Biochemist: What surface does this nanobody cover on butyrophilin 3 from Cypriniformes?

The target sequence, possibly a single domain of the protein, is: MKFICVTLLIISGITDSRSEQYKVVGPTDPVFAAAGEDVILPCSVKPNISVVDMRVEWFRPDLKDSQVHLYDDHVDKYTDQIQSYRGRTELNNQELQRGNASLKLSSVRVSDEGRYKCFIQSKYQYDDTTVNVSVEGE

The starting nanobody is: QVQLQESGGGLVQAGGSLRLSCAASGNIDSSTLMGWYRQAPGKEREFVAGIRDTVISYADSVKGRFTISRDNAKNTVYLQMNSLKPEDTAVYYCAARDLIRDETYWGQGTQVTVSS

This is the structural model for those sequences.
Amino acid sequence: MKFICVTLLIISGITDSRSEQYKVVGPTDPVFAAAGEDVILPCSVKPNISVVDMRVEWFRPDLKDSQVHLYDDHVDKYTDQIQSYRGRTELNNQELQRGNASLKLSSVRVSDEGRYKCFIQSKYQYDDTTVNVSVEGE
Amino acid sequence: QVQLQESGGGLVQAGGSLRLSCAASGNIDSSTLMGWYRQAPGKEREFVAGIRDTVISYADSVKGRFTISRDNAKNTVYLQMNSLKPEDTAVYYCAARDLIRDETYWGQGTQVTVSS
């Protein structure tokens, strides 16, 4: 009964009784970058569910104006981004479908060194992880 | 430091309603992640609902029955619990997640008992 199957799928998608439970996972060791190079700040969810419909926020908790990158409502938003990060941050939208929220940080500066949070929030839960970045300059 | 005080727990019959309150003091703002957790006897503490700024999350088991809200003027977070079931019986904890210090502050908990 094709009509019944379509109806059940629509109802199941609306009432999602299965948990979209996930943990946000990042590296345990510092990420090393050289000034002037690009670096990936790793962050993913386990299990590898899509985060396309979720809020993904990268921020530096130690800064007053803390936002490094925001993905929300299916788009990247830059209104509250720290000015020194403008034009230097990118998420890979195709990787979001695979639960990969890693941030590409381009043209790394010594001032980029520090503690970063990857915060991922769905309509069912949230979780976060910390990524420590060490920058070697000269 | 954040200090949290829950209130509004009690005994209620199945199908009834309760409203929990969590009064917060100390260094919090609208960006602080506030939430409710619960722990039934012999079980691990589990997430119930959370609010950060205007973004809200609910555990599957309470979605559609519970509503979290925040009154910033009173520094208070509420949990409106409707259509209560015996499996909702637990100690309910208010929590504040400090993402800067990577710490979670907990209230003392309030007992909710739902009789059949």

Structural biologist: It covers a face of beta strands and the adjoining loops. The target's Phe59, Phe119 and Tyr126 form an aromatic patch, with charged residues such as Glu57, Lys117 and Asp128 nearby and a loop from Ser122 to Gln125 alongside. Numbering is sequential along each chain, not by an antibody scheme. All structures and binding effects here are computed rather than measured, and may be mistaken.

Biochemist: What does Leu33His do in the binder's CDR1?

Structural biologist: It ranks worse. Leu33 rests against the target's Phe119 and Tyr126, while the histidine mutant has no reliable placement. A polar ring probably suits that aromatic patch less well than leucine.

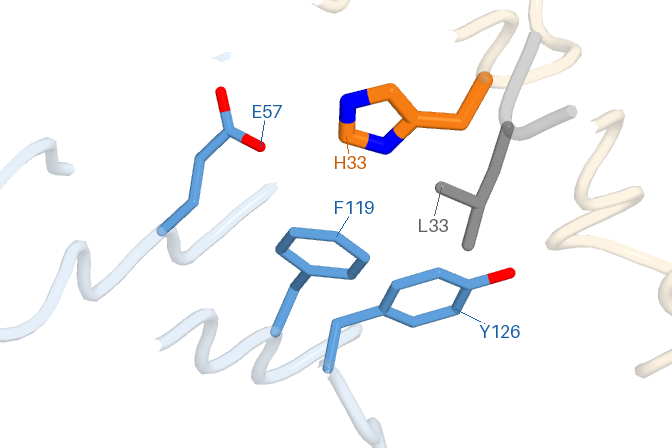
Leu33His near the target's Glu57, Phe119 and Tyr126, with the old side chain gray, the new one orange and target residues blue. Each close-up shows one of several predicted models, with close polar atoms joined by dashes; the text follows the consensus of the predictions, so the two can differ.

Biochemist: And Ile100Val, in CDR3?

Structural biologist: It is predicted to be neutral, so the starting sequence remains the working design. Ile100 lies against the target's Pro61 and hydrogen-bonds through its backbone to Arg115. Valine only grazes both, and the binder's Val55 loses contact with the target's Gln121, at no evident cost.

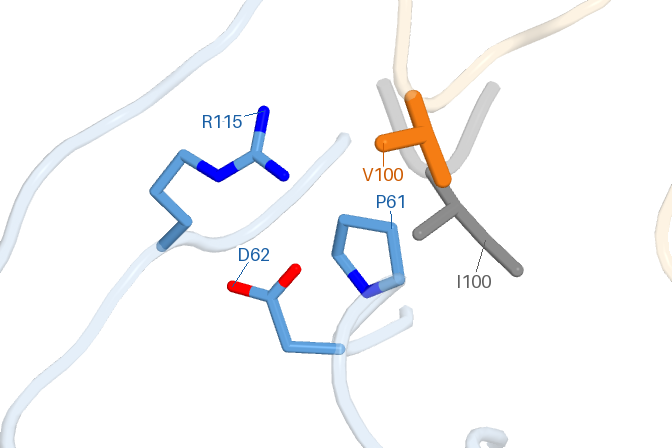
Ile100Val beside the target's Pro61, Asp62 and Arg115.

Biochemist: What about Val55Tyr + Leu99Val?

Structural biologist: That mutant comes out far behind in the prediction. Val55 in CDR2 meets the target's Arg55 and Gln121, and Leu99 in CDR3 covers its Phe59 and Phe119. Afterward, the binder's position is uncertain. Tyrosine may be too bulky or valine too short, but their effects cannot be separated.

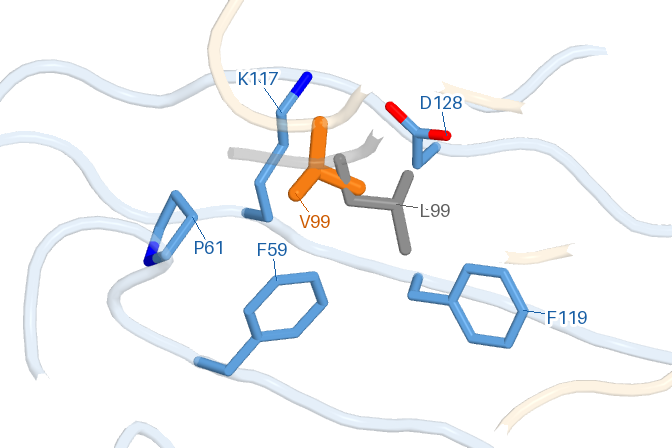
Leu99Val with the target's Phe59, Lys117 and Phe119.

Biochemist: How does Leu33Arg fare?

Structural biologist: It is expected to reduce affinity greatly, and no dependable complex emerges. A long, charged side chain replaces the leucine facing the target's Phe119 and Tyr126. Together with histidine, this suggests that large polar groups fit poorly here.

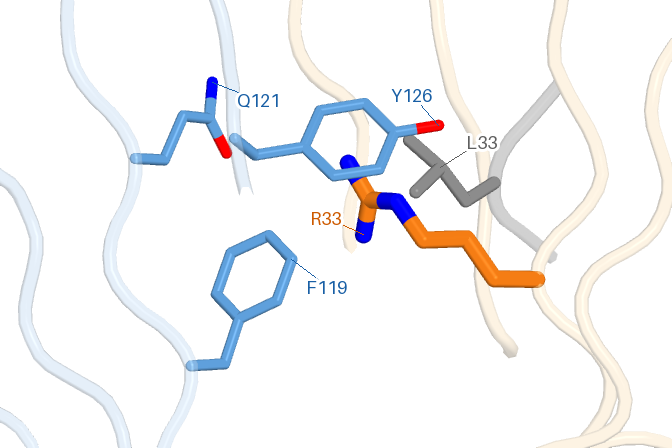
Leu33Arg near the target's Phe119, Gln121 and Tyr126.

Biochemist: And Leu33Tyr + Arg97Ala + Asp102Ser?

Structural biologist: The predicted effect is strongly negative. In the working design, CDR3 forms salt bridges from Arg97 to the target's Asp128 and from Asp102 to its Lys117, although each also sits near a like charge. Alanine and serine cannot form those bridges, and tyrosine may crowd the aromatic patch. With no trustworthy model, I cannot apportion the loss.

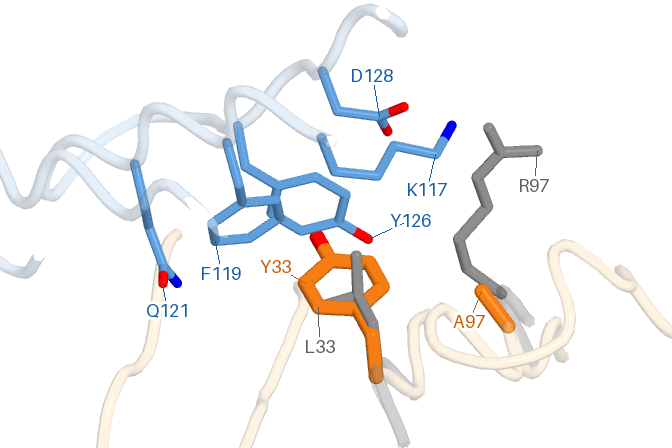
Leu33Tyr and Arg97Ala overlaid on the working design's pose, near the target's Lys117, Phe119, Tyr126 and Asp128.

Biochemist: What happens with Leu33Val + Leu99Ile + Asp102Pro?

Structural biologist: This ranks far worse, and its docking is unresolved. Both leucines on the aromatic patch become beta-branched, which keeps them hydrophobic but changes their shape. Proline removes the charge paired with the target's Lys117 and constrains the CDR3 backbone. Any of these could be responsible.

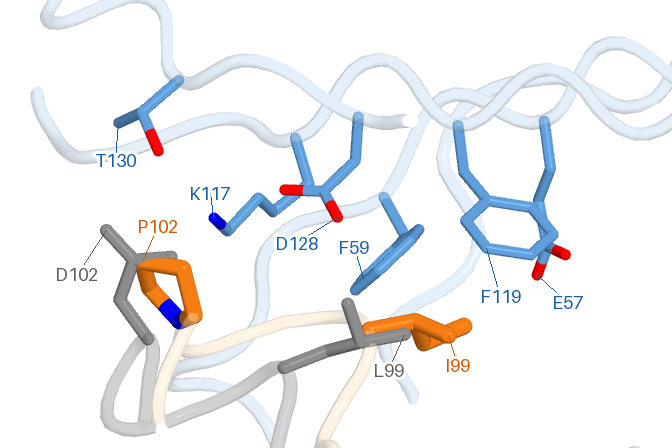
Leu99Ile and Asp102Pro overlaid on the working design's pose, near the target's Phe59, Lys117, Phe119 and Asp128.

Biochemist: What does Ile100Phe do?

Structural biologist: It ranks about level and is not kept. Phenylalanine preserves the contact with the target's Pro61 and the backbone hydrogen bond to its Arg115. The binder's Arg52 also ceases to lie near the like-charged Arg55 of the target. Side-chain size seems to matter little at position 100.

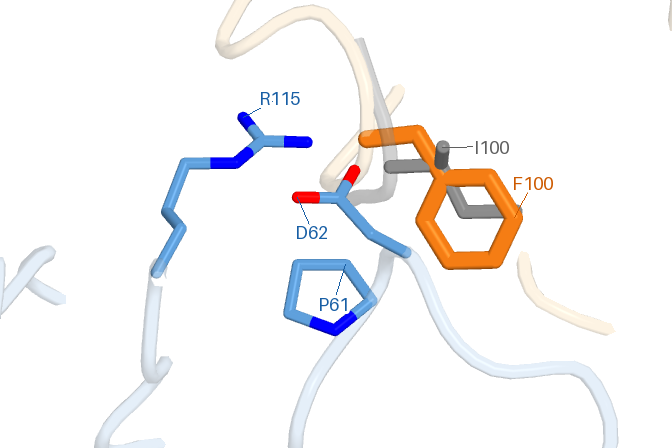
Ile100Phe beside the target's Pro61, Asp62 and Arg115.

Biochemist: And Tyr58Ile, in CDR2?

Structural biologist: It comes out ahead in the prediction and becomes the working design. Both residues make a backbone-to-backbone hydrogen bond with the target's Lys123. The binder's Arg52 is again clear of the target's Arg55, but that also happens in the neutral mutants, so the contacts do not explain the gain. Isoleucine favors an extended backbone and might steady this stretch.

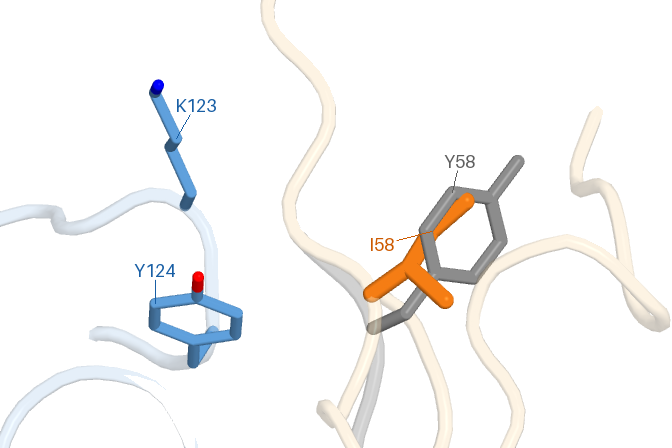
Tyr58Ile next to the target's Lys123 and Tyr124.

Biochemist: How about Arg52Met, also in CDR2?

Structural biologist: It is predicted to be highly deleterious. Arg52 forms a salt bridge with the target's Glu57, and with methionine the binder cannot be placed with any certainty. Methionine is long but uncharged, so I infer that this charge pair helps anchor the complex.

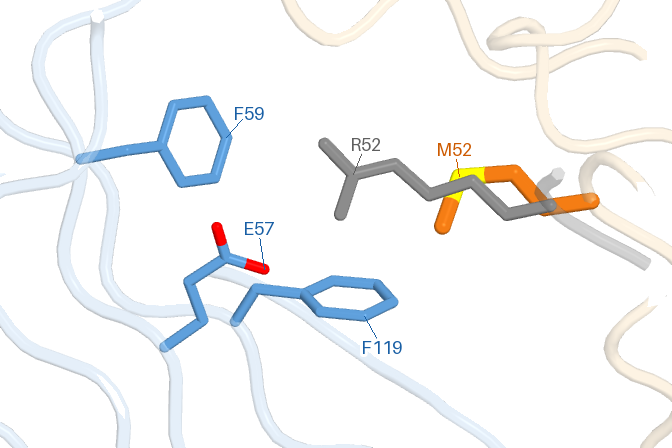
Arg52Met with the target's Glu57, Phe59 and Phe119.

Biochemist: What of Arg52Lys + Ser57Leu + Leu99Asn?

Structural biologist: It falls far behind in the prediction, without a credible arrangement. The binder's Ser57 hydrogen-bonds to the target's Gln121 and to the backbone of Ser122 and Gln125, and leucine has no hydroxyl to offer there. Asparagine puts a polar group where Leu99 covers aromatic rings. Lysine keeps the charge facing the target's Glu57, but this mutant cannot tell us whether that suffices.

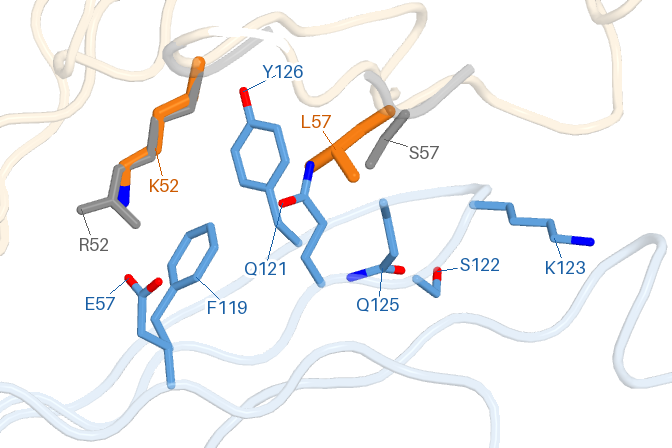
Ser57Leu and Arg52Lys overlaid on the working design's pose, near the target's Glu57, Gln121, Ser122 and Gln125.

Biochemist: And Ile56Ala + Ile100Val?

Structural biologist: The predicted effect is positive, and both edits join the working design. Ile56 in CDR2 only brushes the target's Gln121 and Lys123, and alanine is similarly peripheral, also skimming Ser122. Here Val100 retains the contacts with the target's Pro61 and Arg115. Elsewhere, Val55 gains a backbone hydrogen bond to the target's Gln121, Ser57 reaches its Tyr126, and Asp102 adds a salt bridge to its Arg115. A smaller residue 56 may let CDR2 settle closer, though neither edit is isolated in this background.

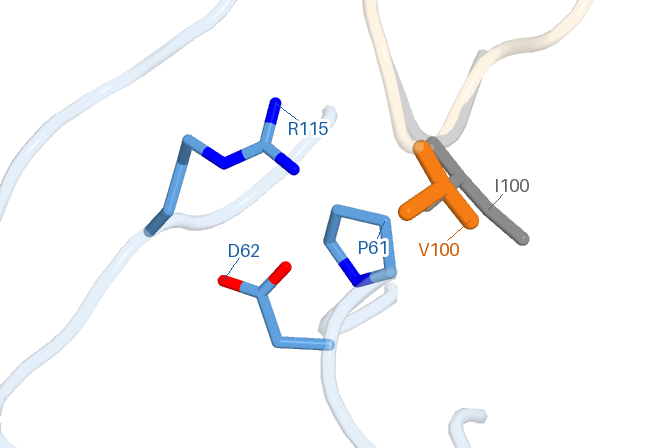
Ile100Val with the target's Pro61, Asp62 and Arg115.

Biochemist: How does Ile58Asp + Asp102His compare?

Structural biologist: It ranks much worse, leaving the binding mode in doubt. Histidine removes the negative charge that pairs with the target's Arg115 and Lys117. Aspartate could in principle keep the backbone bond to the target's Lys123, but it favors strand conformations less than isoleucine does. Either edit may contribute.

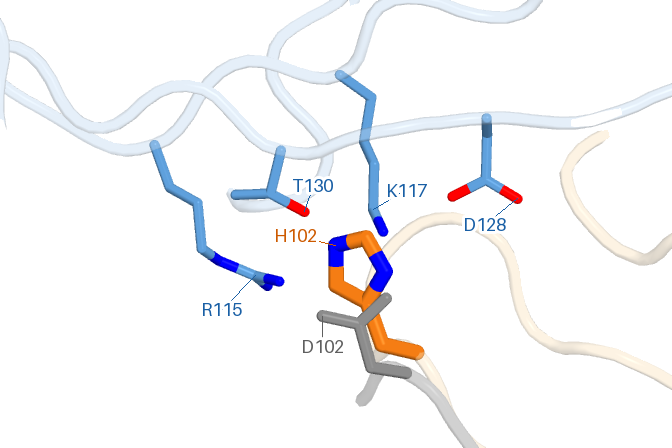
Asp102His overlaid on the working design's pose, near the target's Arg115, Lys117 and Asp128.

Biochemist: What about Val55Arg + Ser57Asp + Ala59Gly, all in CDR2?

Structural biologist: These are expected to reduce affinity sharply, and no firm model results. Replacing Val55 brings a positive charge toward the target's own Arg55. Aspartate, unlike Ser57, cannot donate a side-chain hydrogen bond to the target's loop. Ala59 hardly reaches the target's Tyr124, but glycine could loosen the backbone. All are plausible causes.

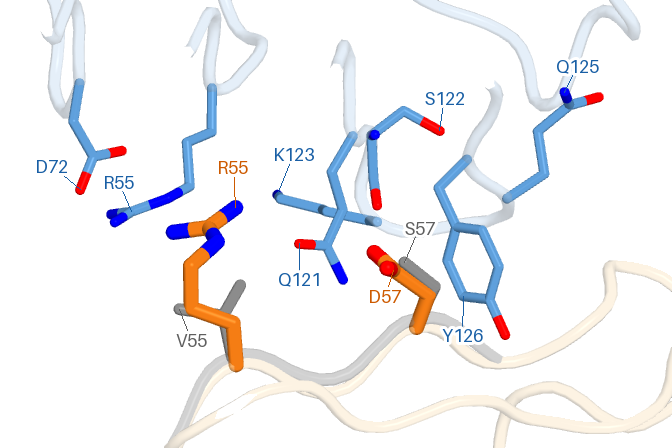
Ser57Asp and Val55Arg overlaid on the working design's pose, near the target's Arg55, Gln121, Ser122 and Gln125.

Biochemist: And Ser57Gly + Leu99Ile?

Structural biologist: The prediction puts it far behind, with no convincing fit to the target. Glycine removes the hydroxyl nestled in the loop beyond the target's Gln121, and isoleucine reshapes the side chain lying on its Phe59. Every mutant altering binder position 57 or 99 so far fares badly, though always with other edits present.

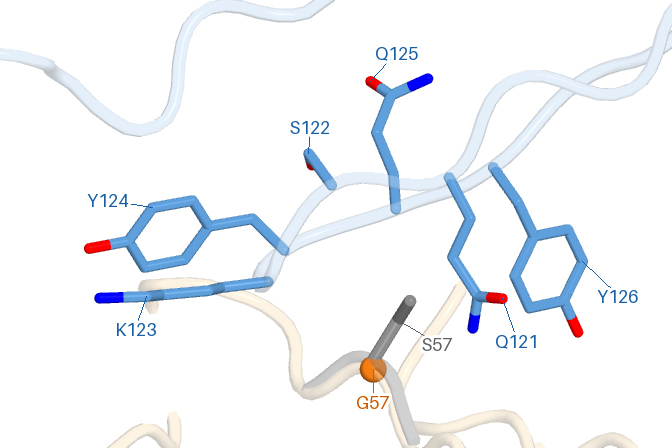
Ser57Gly overlaid on the working design's pose, beside the target's Gln121, Ser122, Tyr124 and Gln125.

Biochemist: What does Gly35Ala do in CDR1?

Structural biologist: It is predicted to be deleterious. Glycine and alanine both make only marginal contact with the target's Tyr126, but the binder's Ser57 loses touch with that ring. The added methyl may nudge the tyrosine, though the contacts offer little explanation.

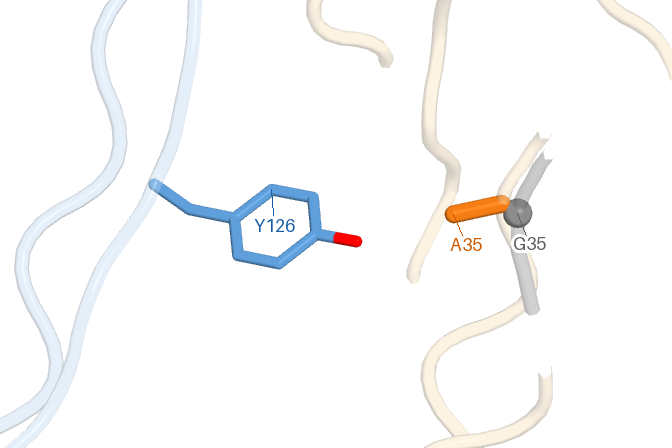
Gly35Ala beside the target's Tyr126.

Biochemist: And Leu33Ala + Ala56Thr + Val100Ala?

Structural biologist: This is expected to enhance affinity, and all the edits are carried forward. Ala33 still contacts the target's Phe119 and Tyr126, while Thr56 stays peripheral. Ala100 gives up the target's Pro61 but keeps the backbone bond to Arg115. Leu99 gains contact with the target's Lys117 and Phe119, perhaps because smaller neighbors make room. Ser57 loses the target's Tyr126 and Asp102 loses its bridge to Arg115, so those contacts appear dispensable. No single edit can take the credit.

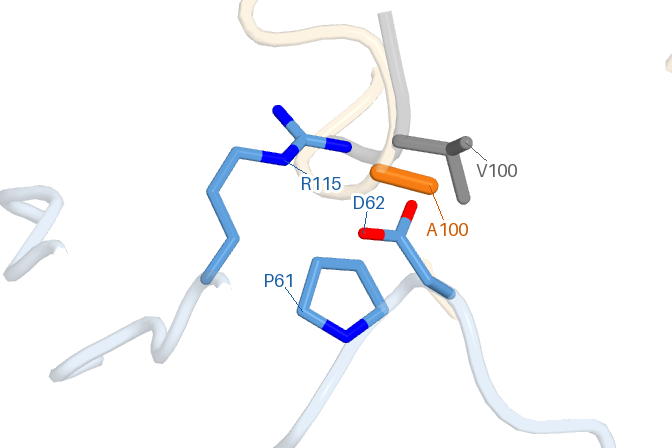
Val100Ala beside the target's Pro61, Asp62 and Arg115.

Biochemist: Which design is best overall?

Structural biologist: That one, which differs from the start by Leu33Ala + Ile56Thr + Tyr58Ile + Ile100Ala. It ranks far better than the starting nanobody, and its interface is predicted with confidence.

Its sequence is: QVQLQESGGGLVQAGGSLRLSCAASGNIDSSTAMGWYRQAPGKEREFVAGIRDTVTSIADSVKGRFTISRDNAKNTVYLQMNSLKPEDTAVYYCAARDLARDETYWGQGTQVTVSS

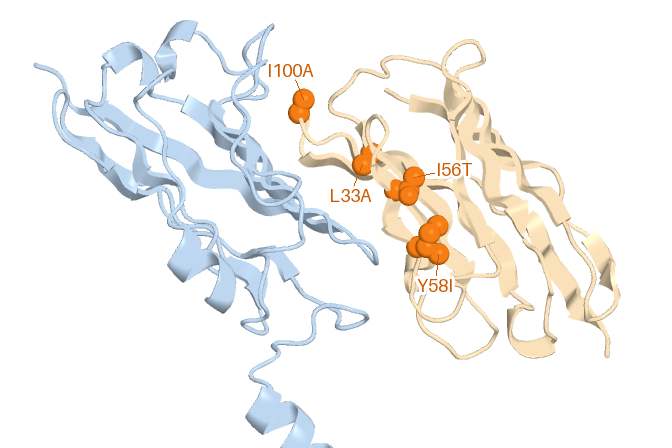
The final complex, with the target pale blue, the binder pale orange and side chains that differ from the start as orange spheres.

Biochemist: So what does this target want from a binder?

Structural biologist: The predictions favor nonpolar cover for its aromatic patch, with alanine or leucine at binder position 33 and leucine at 99. They favor complementary charges around it: Arg52 against the target's Glu57, Arg97 against Asp128, and Asp102 against Lys117. Along the target's Gln121 to Tyr126 stretch, the best design uses a compact Val55, the hydroxyl of Ser57, the backbone of Ile58, and the framework's Phe47 and Asp60. Binder position 100 tolerates nonpolar residues of varied size, and a small residue at 56 accompanies the gains.

The predictions argue most directly against histidine or arginine at binder position 33, methionine at 52, and even an added methyl at 35. They also discourage replacing Val55, Ser57, Arg97, Leu99 or Asp102, although that evidence comes only from combined edits.